Nanobody substitutions against a response regulatory domain

The target is a response regulatory domain-containing protein from Candidatus Omnitrophota: MMPMMDQEEGGGSKIKSILIIDDEKDILDSLSGYLERNGYDVEAADNGAEGLRLVRDRRPDLVILDLMLPDIDGSDIAARLLEDPLTSRIPIIFLTSIVRKSEQLKPRRVTKRCVVAKPCSPAEILGRVRSIIGPPRVS

The starting nanobody, the binder, is: QVQLVESGGGLVQSGDSLRLSCTASGRFSRILTMGWYRQAPGKRRELVADINLQGFTDYADSVKGRFTISRDNTKDTVYLQMNSLKPEDTAVYYCNAVYLSNLEEYWGKGTQVTVSS

Backbone model:
């Protein structure tokens, strides 16, 4: 009697995960929905303290971080993530209100890659997500 | 007041190595990227290497494989290890930092690197 073999191919595939930290509910809902429809696993936090807890607990593949949060300066969140070995390698996209400065950074690819000016389209965010962590499935 | 201070420049021979360092003081936010530019006489200032706060790097094609940029976020210091130096690497090397909160660039005064044959 031949042993039963699992015929499903996707058993070893991992879906890449994203955490969004932004206090604006409408942005969280629309961006989360857009990224989920495009195949990523998405969670959201509406404040810095919850965001930090979730990054540590979930270890997402990417963090999208609004610099303006109600409780903790977004740059201090970034510093905290870099100081912890468990989270220090998780890439971060920063959402900023400084539109003109973002345009001036074009020659600096690593600088431009990690900032997106608000207001931003979900499609622009998806482009940056794909550029940094690739498509939603690993191999 | 933000100040960027470079060190480690000098006169060396072709094939030698040098290590540049640059420390930023007067921090008012985290530094998003630190980098090195260079300017040879009669030429435009060009980006040599760039590194963001998480360690992602980019290099000019002319230095790939020879130069390595690294960064110590606890000291707001960036390093450039320059191996297999060539006369074409002769330039003033400038430290640059882009701060996260305002996306403004700040520059050091530069350090001379001279590579003789």
């Amino acid at each position: 009697m031949m042993p039963m073999m699992d015929q499903e191919e996707g058993g070893g595939s991992k879906i890449k995960s994203i955490l969004i930290i932004d206090d604006e509910k409408d942005i969280l809902d629309s961006l989360s929905g857009y990224l989920e429809r495009n195949g990523y696993d998405v969670e959201a936090a509406d404040n810095g303290a919850e965001g930090l807890r979730l990054v540590r607990d979930r270890r997402p593949d990417l963090v999208i971080l609004d610099l303006m949060l109600p409780d903790i300066d977004g740059s201090d969140i970034a510093a905290r993530l870099l100081e912890d070995p468990l989270t220090s390698r998780i890439p971060i996209i920063f959402l900023t209100s400084i539109v003109r400065k973002s345009e001036q950074l074009k020659p600096r690819r690593v600088t431009k890659r990690c900032v997106v000016a608000k207001p931003c389209s979900p499609a622009e965010i998806l482009g940056r997500v794909r550029s940094i962590i690739g498509p939603p499935r690993v191999s | 007041q933000v100040q960027l201070v470079e060190s480690g420049g000098g006169l060396v021979q072709s094939g030698d190595s040098l290590r540049l360092s640059c420390t930023a003081s007067g921090r008012f936010s985290r530094i998003l990227t630190m980098g090195w530019y260079r300017q040879a006489p009669g030429k435009r200032r060009e980006l040599v290497a760039d590194i963001n706060l998480q360690g992602f790097t980019d290099y000019a094609d002319s230095v790939k494989g020879r130069f390595t940029i690294s960064r110590d976020n606890t000291k707001d210091t960036v390093y450039l290890q320059m191996n297999s130096l060539k006369p074409e690497d002769t330039a003033v090397y400038y430290c640059n930092a882009v701060y996260l909160s305002n996306l403004e660039e700040y520059w050091g005064k530069g350090t001379q690197v001279t590579v003789s044959s």

The site spans the target's helical stretch from Ser75 to Glu83, strand residues Ile92 and Phe94, and the region from Ile98 to Val115. Numbering is sequential along each chain rather than by an antibody scheme. All structures and binding changes here are computed, with none measured at the bench. Each variant is built on and compared with the current lead, initially the starting nanobody.

D50S+N102Y replaces CDR2 Asp50, which forms a salt bridge with target Arg108, and CDR3 Asn102, which grazes target Ile98 and Lys101. The pair makes predicted binding far weaker. No reliable pose emerges. Losing the charge opposite the arginine is a plausible cause, though the tyrosine could also contribute.

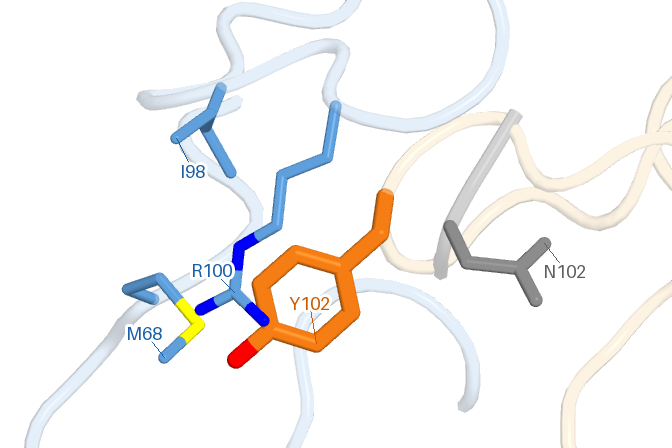
N102Y near target Met68, Ile98 and Arg100, with the old side chain gray, the new one orange and target residues blue. Only one of the repeated predictions is pictured each time, with dashes for its possible hydrogen bonds; some don't hold up in repeat predictions, and the text doesn't count them.

D58H+L100Q alters CDR2 Asp58, salt-bridged to target Arg109, and CDR3 Leu100, which rests against target Leu67, Ser75 and Phe94. The thing to know about this pair is that it greatly weakens the modelled interaction. The binder's placement is uncertain, but removing a charge pair or putting an amide against hydrophobic residues could each be costly.

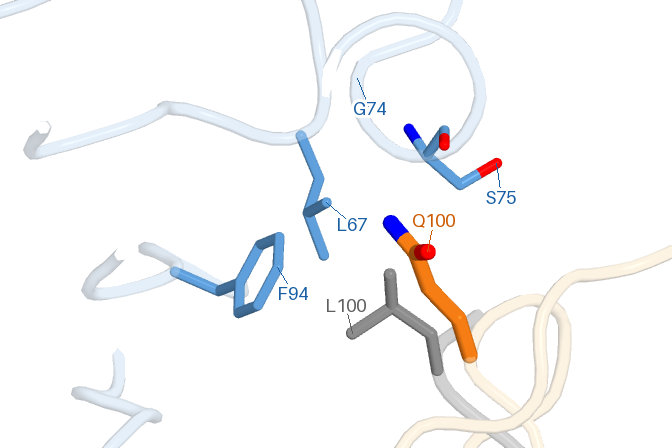
L100Q overlaid on the lead's pose, near target Leu67, Ser75 and Phe94.

Q54L+L103T changes CDR2 Gln54, which hydrogen-bonds to the backbone of target Ile90 and Ile92, and CDR3 Leu103, which contacts target Ile98, Lys101 and Leu105. Predicted affinity is far lower than the current lead's, with no dependable pose. Leucine cannot make the glutamine's hydrogen bonds, and threonine offers less hydrophobic surface, so either may be responsible.

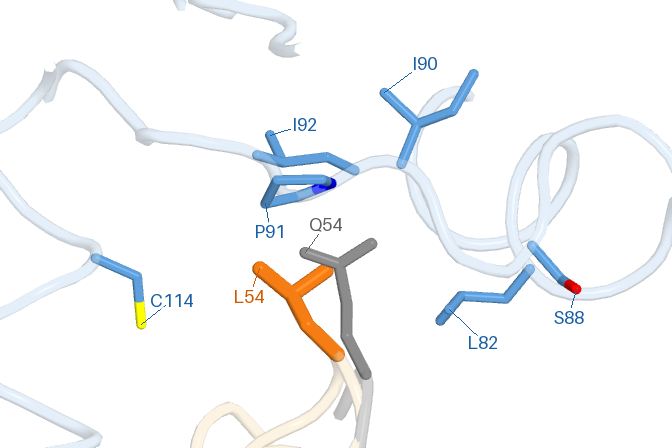
Q54L overlaid on the lead's pose, near target Ile90, Pro91 and Ile92.

L32K+Y59D+N96Y replaces CDR1 Leu32, which lies against target Phe94; CDR2 Tyr59, which brushes target Arg109; and CDR3 Asn96, hydrogen-bonded to target Arg108. With these installed, the nanobody is expected to be a much inferior binder. It finds no convincing pose. A charge beside the phenylalanine or a bulky ring beside Arg108 might explain this.

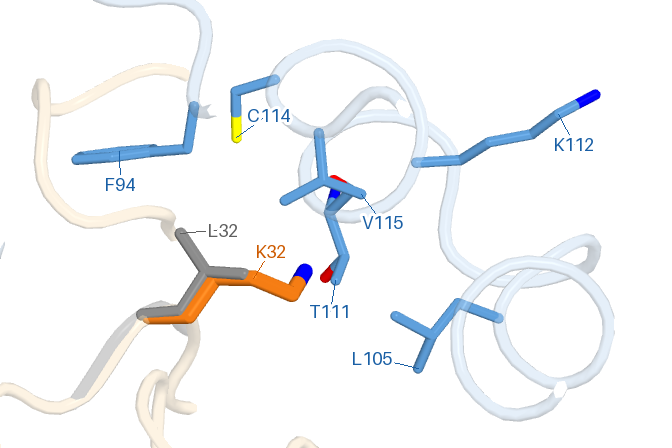
L32K overlaid on the lead's pose, near target Phe94, Thr111 and Val115.

T33S+L53W+V98I changes CDR1 Thr33, hydrogen-bonded to target Thr111; CDR2 Leu53, nestled against target Leu82 and Phe94; and CDR3 Val98, touching target Leu105. The set makes predicted binding weaker. Ser33 and Ile98 hardly reach the target. Trp53 adds target Ile92, but binder Gln54 loses its packing there and on Leu82, suggesting that the large ring crowds its neighbor.

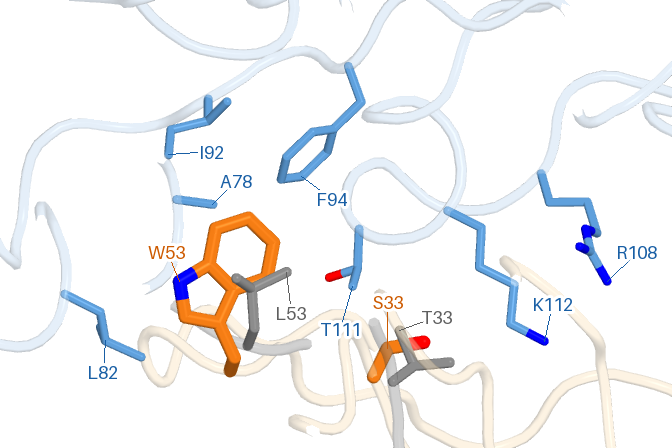
L53W and T33S near target Leu82, Ile92, Phe94 and Thr111.

L32Q+T33A+L53I revisits binder Leu32 and Leu53, both on target Phe94, and binder Thr33, on target Thr111. These substitutions leave the modelled interaction about the same, and the lead stays. Ile53 keeps the leucine's contacts, while Gln32 hydrogen-bonds to target Thr111, perhaps compensating for the bond that Ala33 cannot make.

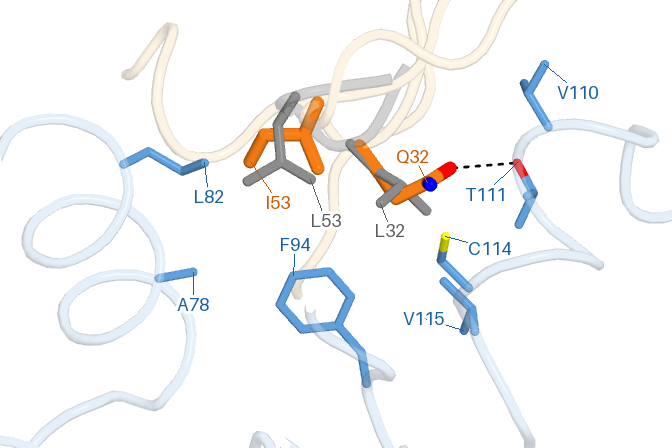
L32Q and L53I near target Leu82, Phe94, Thr111 and Val115.

Q54L+N96Q+L103R replaces binder Gln54, bonded to the target backbone; Asn96, bonded to target Arg108; and Leu103, on target Ile98, Lys101 and Leu105. Predicted affinity is far lower, and the pose is unresolved. Q54L's second appearance in a poor variant casts suspicion on it, although an arginine near target Lys101 could also be unfavorable.

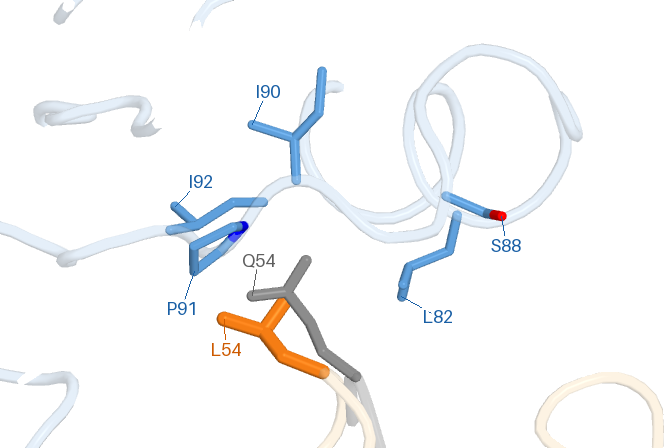
Q54L overlaid on the lead's pose, near target Leu82, Ile90 and Ile92.

R30Y+T33V changes CDR1 Arg30, which lies on target Ser75 and Ala79, and Thr33, the partner of target Thr111. With both installed, the nanobody is predicted to be a superior binder, and it becomes the current lead. Tyr30 covers target Ala79 and Leu82, Val33 meets target Val110, and binder Asn52 gains a hydrogen bond to the Val110 backbone. Better hydrophobic matching probably helps, though neither substitution is tested alone.

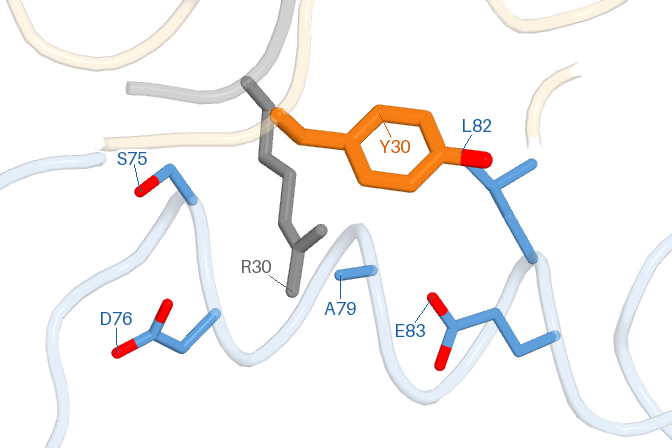
R30Y near target Ser75, Ala79 and Leu82.

S29G+L100R+S101I alters CDR1 Ser29 and CDR3 Ser101, both just touching target Ser75, and binder Leu100, on target Leu67, Ser75 and Phe94. The combination makes predicted binding far weaker, without a trustworthy pose. Like glutamine earlier, arginine at 100 brings a polar group to a largely hydrophobic patch, a likely mismatch.

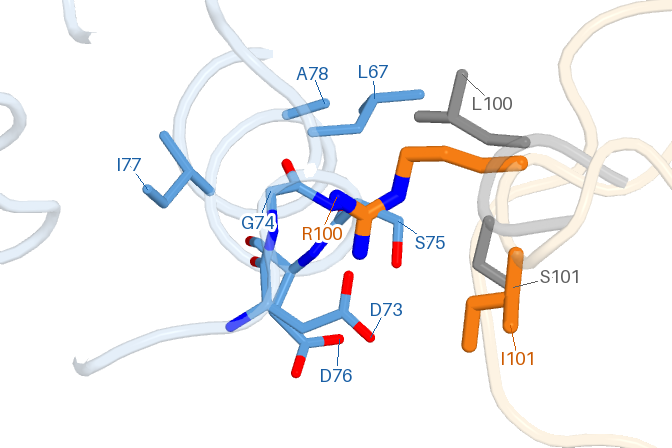
L100R and S101I overlaid on the lead's pose, near target Leu67, Ser75 and Asp76.

D50F+L53K+D58W replaces binder Asp50, now against target Val110; Leu53, on target Leu82 and Phe94; and Asp58, paired with target Arg109. This greatly weakens the modelled interaction, and no clear pose forms. Removing both acids near the target's arginines while placing a lysine on hydrophobic surface offers several possible causes.

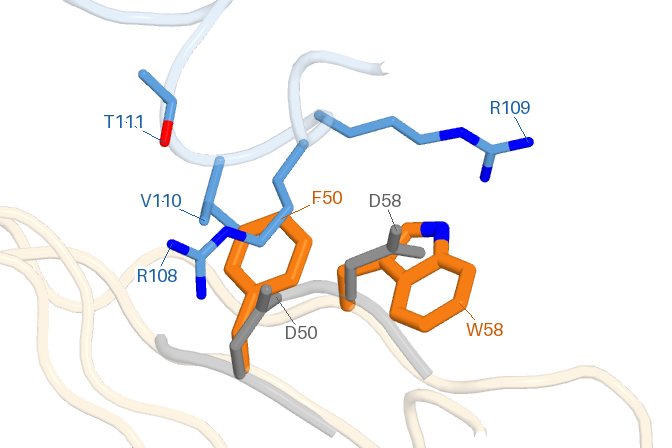
D50F and D58W overlaid on the lead's pose, near target Arg108, Arg109 and Val110.

F28L+N102D+L103Y changes CDR1 Phe28, which has no steady target contact; binder Asn102, which grazes target Ile98; and binder Leu103, now only skimming target Thr96 and Ile98 to Arg100. Predicted affinity is higher, and this variant becomes the current lead. Tyr103 packs against target Ile98, Val99, Arg100, Glu103 and Val115, while Leu28 and Asp102 add no direct contact. Binder Ser29 also gains a hydrogen bond to target Glu83. The ring plausibly fills space that leucine left open, but its effect is not isolated.

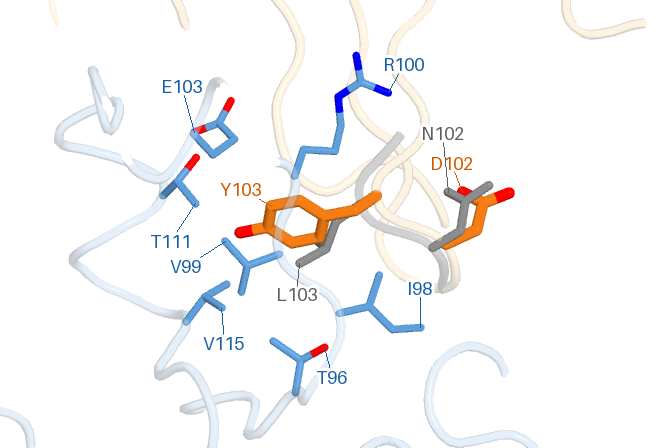
L103Y and N102D near target Ile98, Val99, Arg100, Glu103 and Val115.

S29Q+T57G+D58G replaces binder Ser29, bonded to target Glu83; CDR2 Thr57, barely reaching target Val110; and Asp58, paired with target Arg109. The result is expected to be a much inferior binder, with no settled pose. The salt bridge is no longer possible, and adjacent glycines may loosen CDR2.

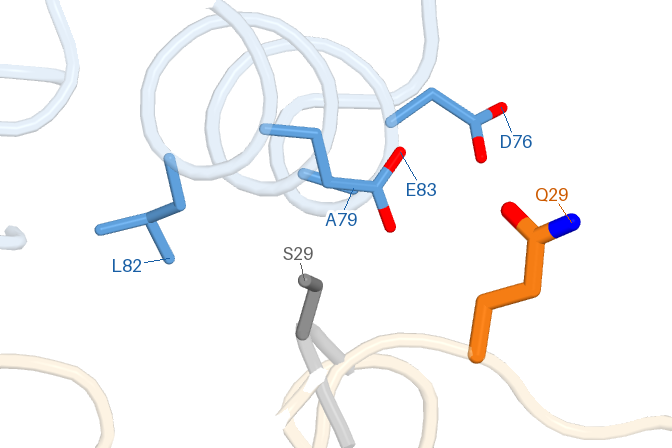
S29Q overlaid on the lead's pose, near target Ala79 and Glu83.

D50T+N52L changes binder Asp50, salt-bridged to target Arg108, and CDR2 Asn52, hydrogen-bonded to the backbone of target Val110. The pair makes predicted binding far weaker. Leu52 packs against target Val110, Thr111 and Cys114, but Thr50 makes only slight contact, both polar links vanish, and binder Asp58 loses its bridge to target Arg109. Added hydrophobic contact apparently cannot replace this polar network.

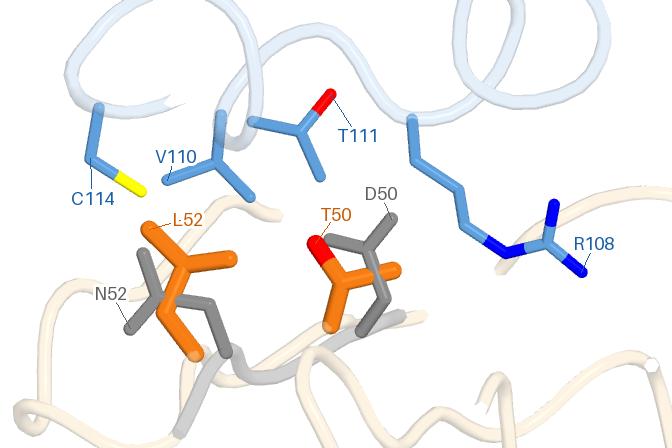
N52L and D50T near target Arg108, Val110, Thr111 and Cys114.

Q54N+V98F+Y103I alters binder Gln54, bonded to the backbone of target Ile92; Val98, grazing target Glu103 and Arg108; and Tyr103, on target Ile98 to Arg100. Together they sharply weaken the modelled interaction, leaving the pose undetermined. Asparagine may be too short to reach the backbone, phenylalanine too bulky, or isoleucine too small to replace the ring.

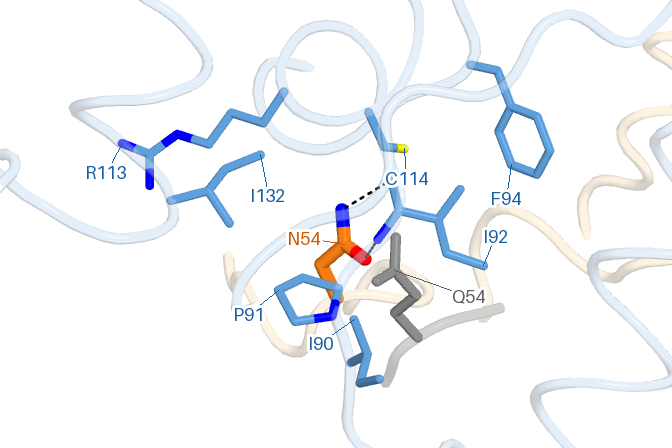
Q54N near target Ile90, Pro91 and Ile92.

Y30N+D50Y+Y103F replaces binder Tyr30, now hydrogen-bonded to target Asp76; Asp50, paired with target Arg108; and Tyr103, against target Ile98 to Arg100, Glu103 and Val115. Predicted affinity is far lower, with no credible pose. Losing Asp50 again is a likely contributor, so this says little about whether position 103 needs its hydroxyl.

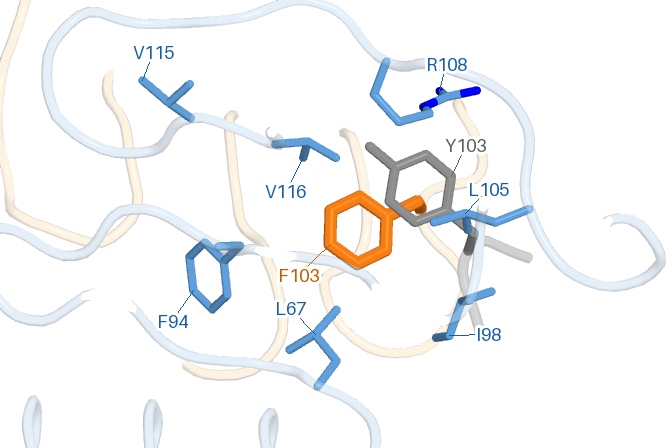
Y103F near target Ile98, Leu105 and Val115.

The best design carries F28L+R30Y+T33V+N102D+L103Y and is predicted to bind far better than the start, with a confidently modelled interface: QVQLVESGGGLVQSGDSLRLSCTASGRLSYILVMGWYRQAPGKRRELVADINLQGFTDYADSVKGRFTISRDNTKDTVYLQMNSLKPEDTAVYYCNAVYLSDYEEYWGKGTQVTVSS

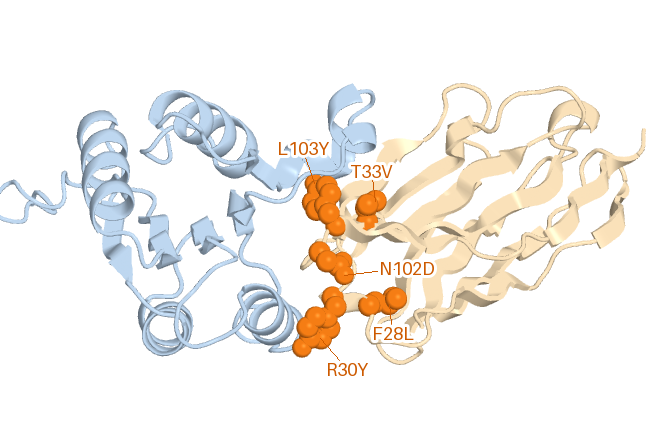
The final complex, with the target pale blue, the binder pale orange and side chains that differ from the start as orange spheres.

The predictions favor keeping binder Asp50 and Asp58 opposite target Arg108 and Arg109, with Asn52 and Gln54 hydrogen-bonding to the target backbone at Val110 and Ile92. They favor medium-sized aliphatic side chains at binder positions 53 and 100, around target Phe94, and valine at 33 against target Val110. Tyrosine suits binder position 30, along the target helix at Ser75 to Ala79, and position 103, against target Ile98 to Arg100. The final model also pairs binder Arg27 with target Glu83, and binder Glu104 and Glu105 with target Arg100, though these positions are never varied.

The predictions disfavor removing either aspartate, replacing Gln54, putting polar groups at 100, and placing lysine or tryptophan at 53. Because every variant combines substitutions, these preferences for individual positions remain inferences.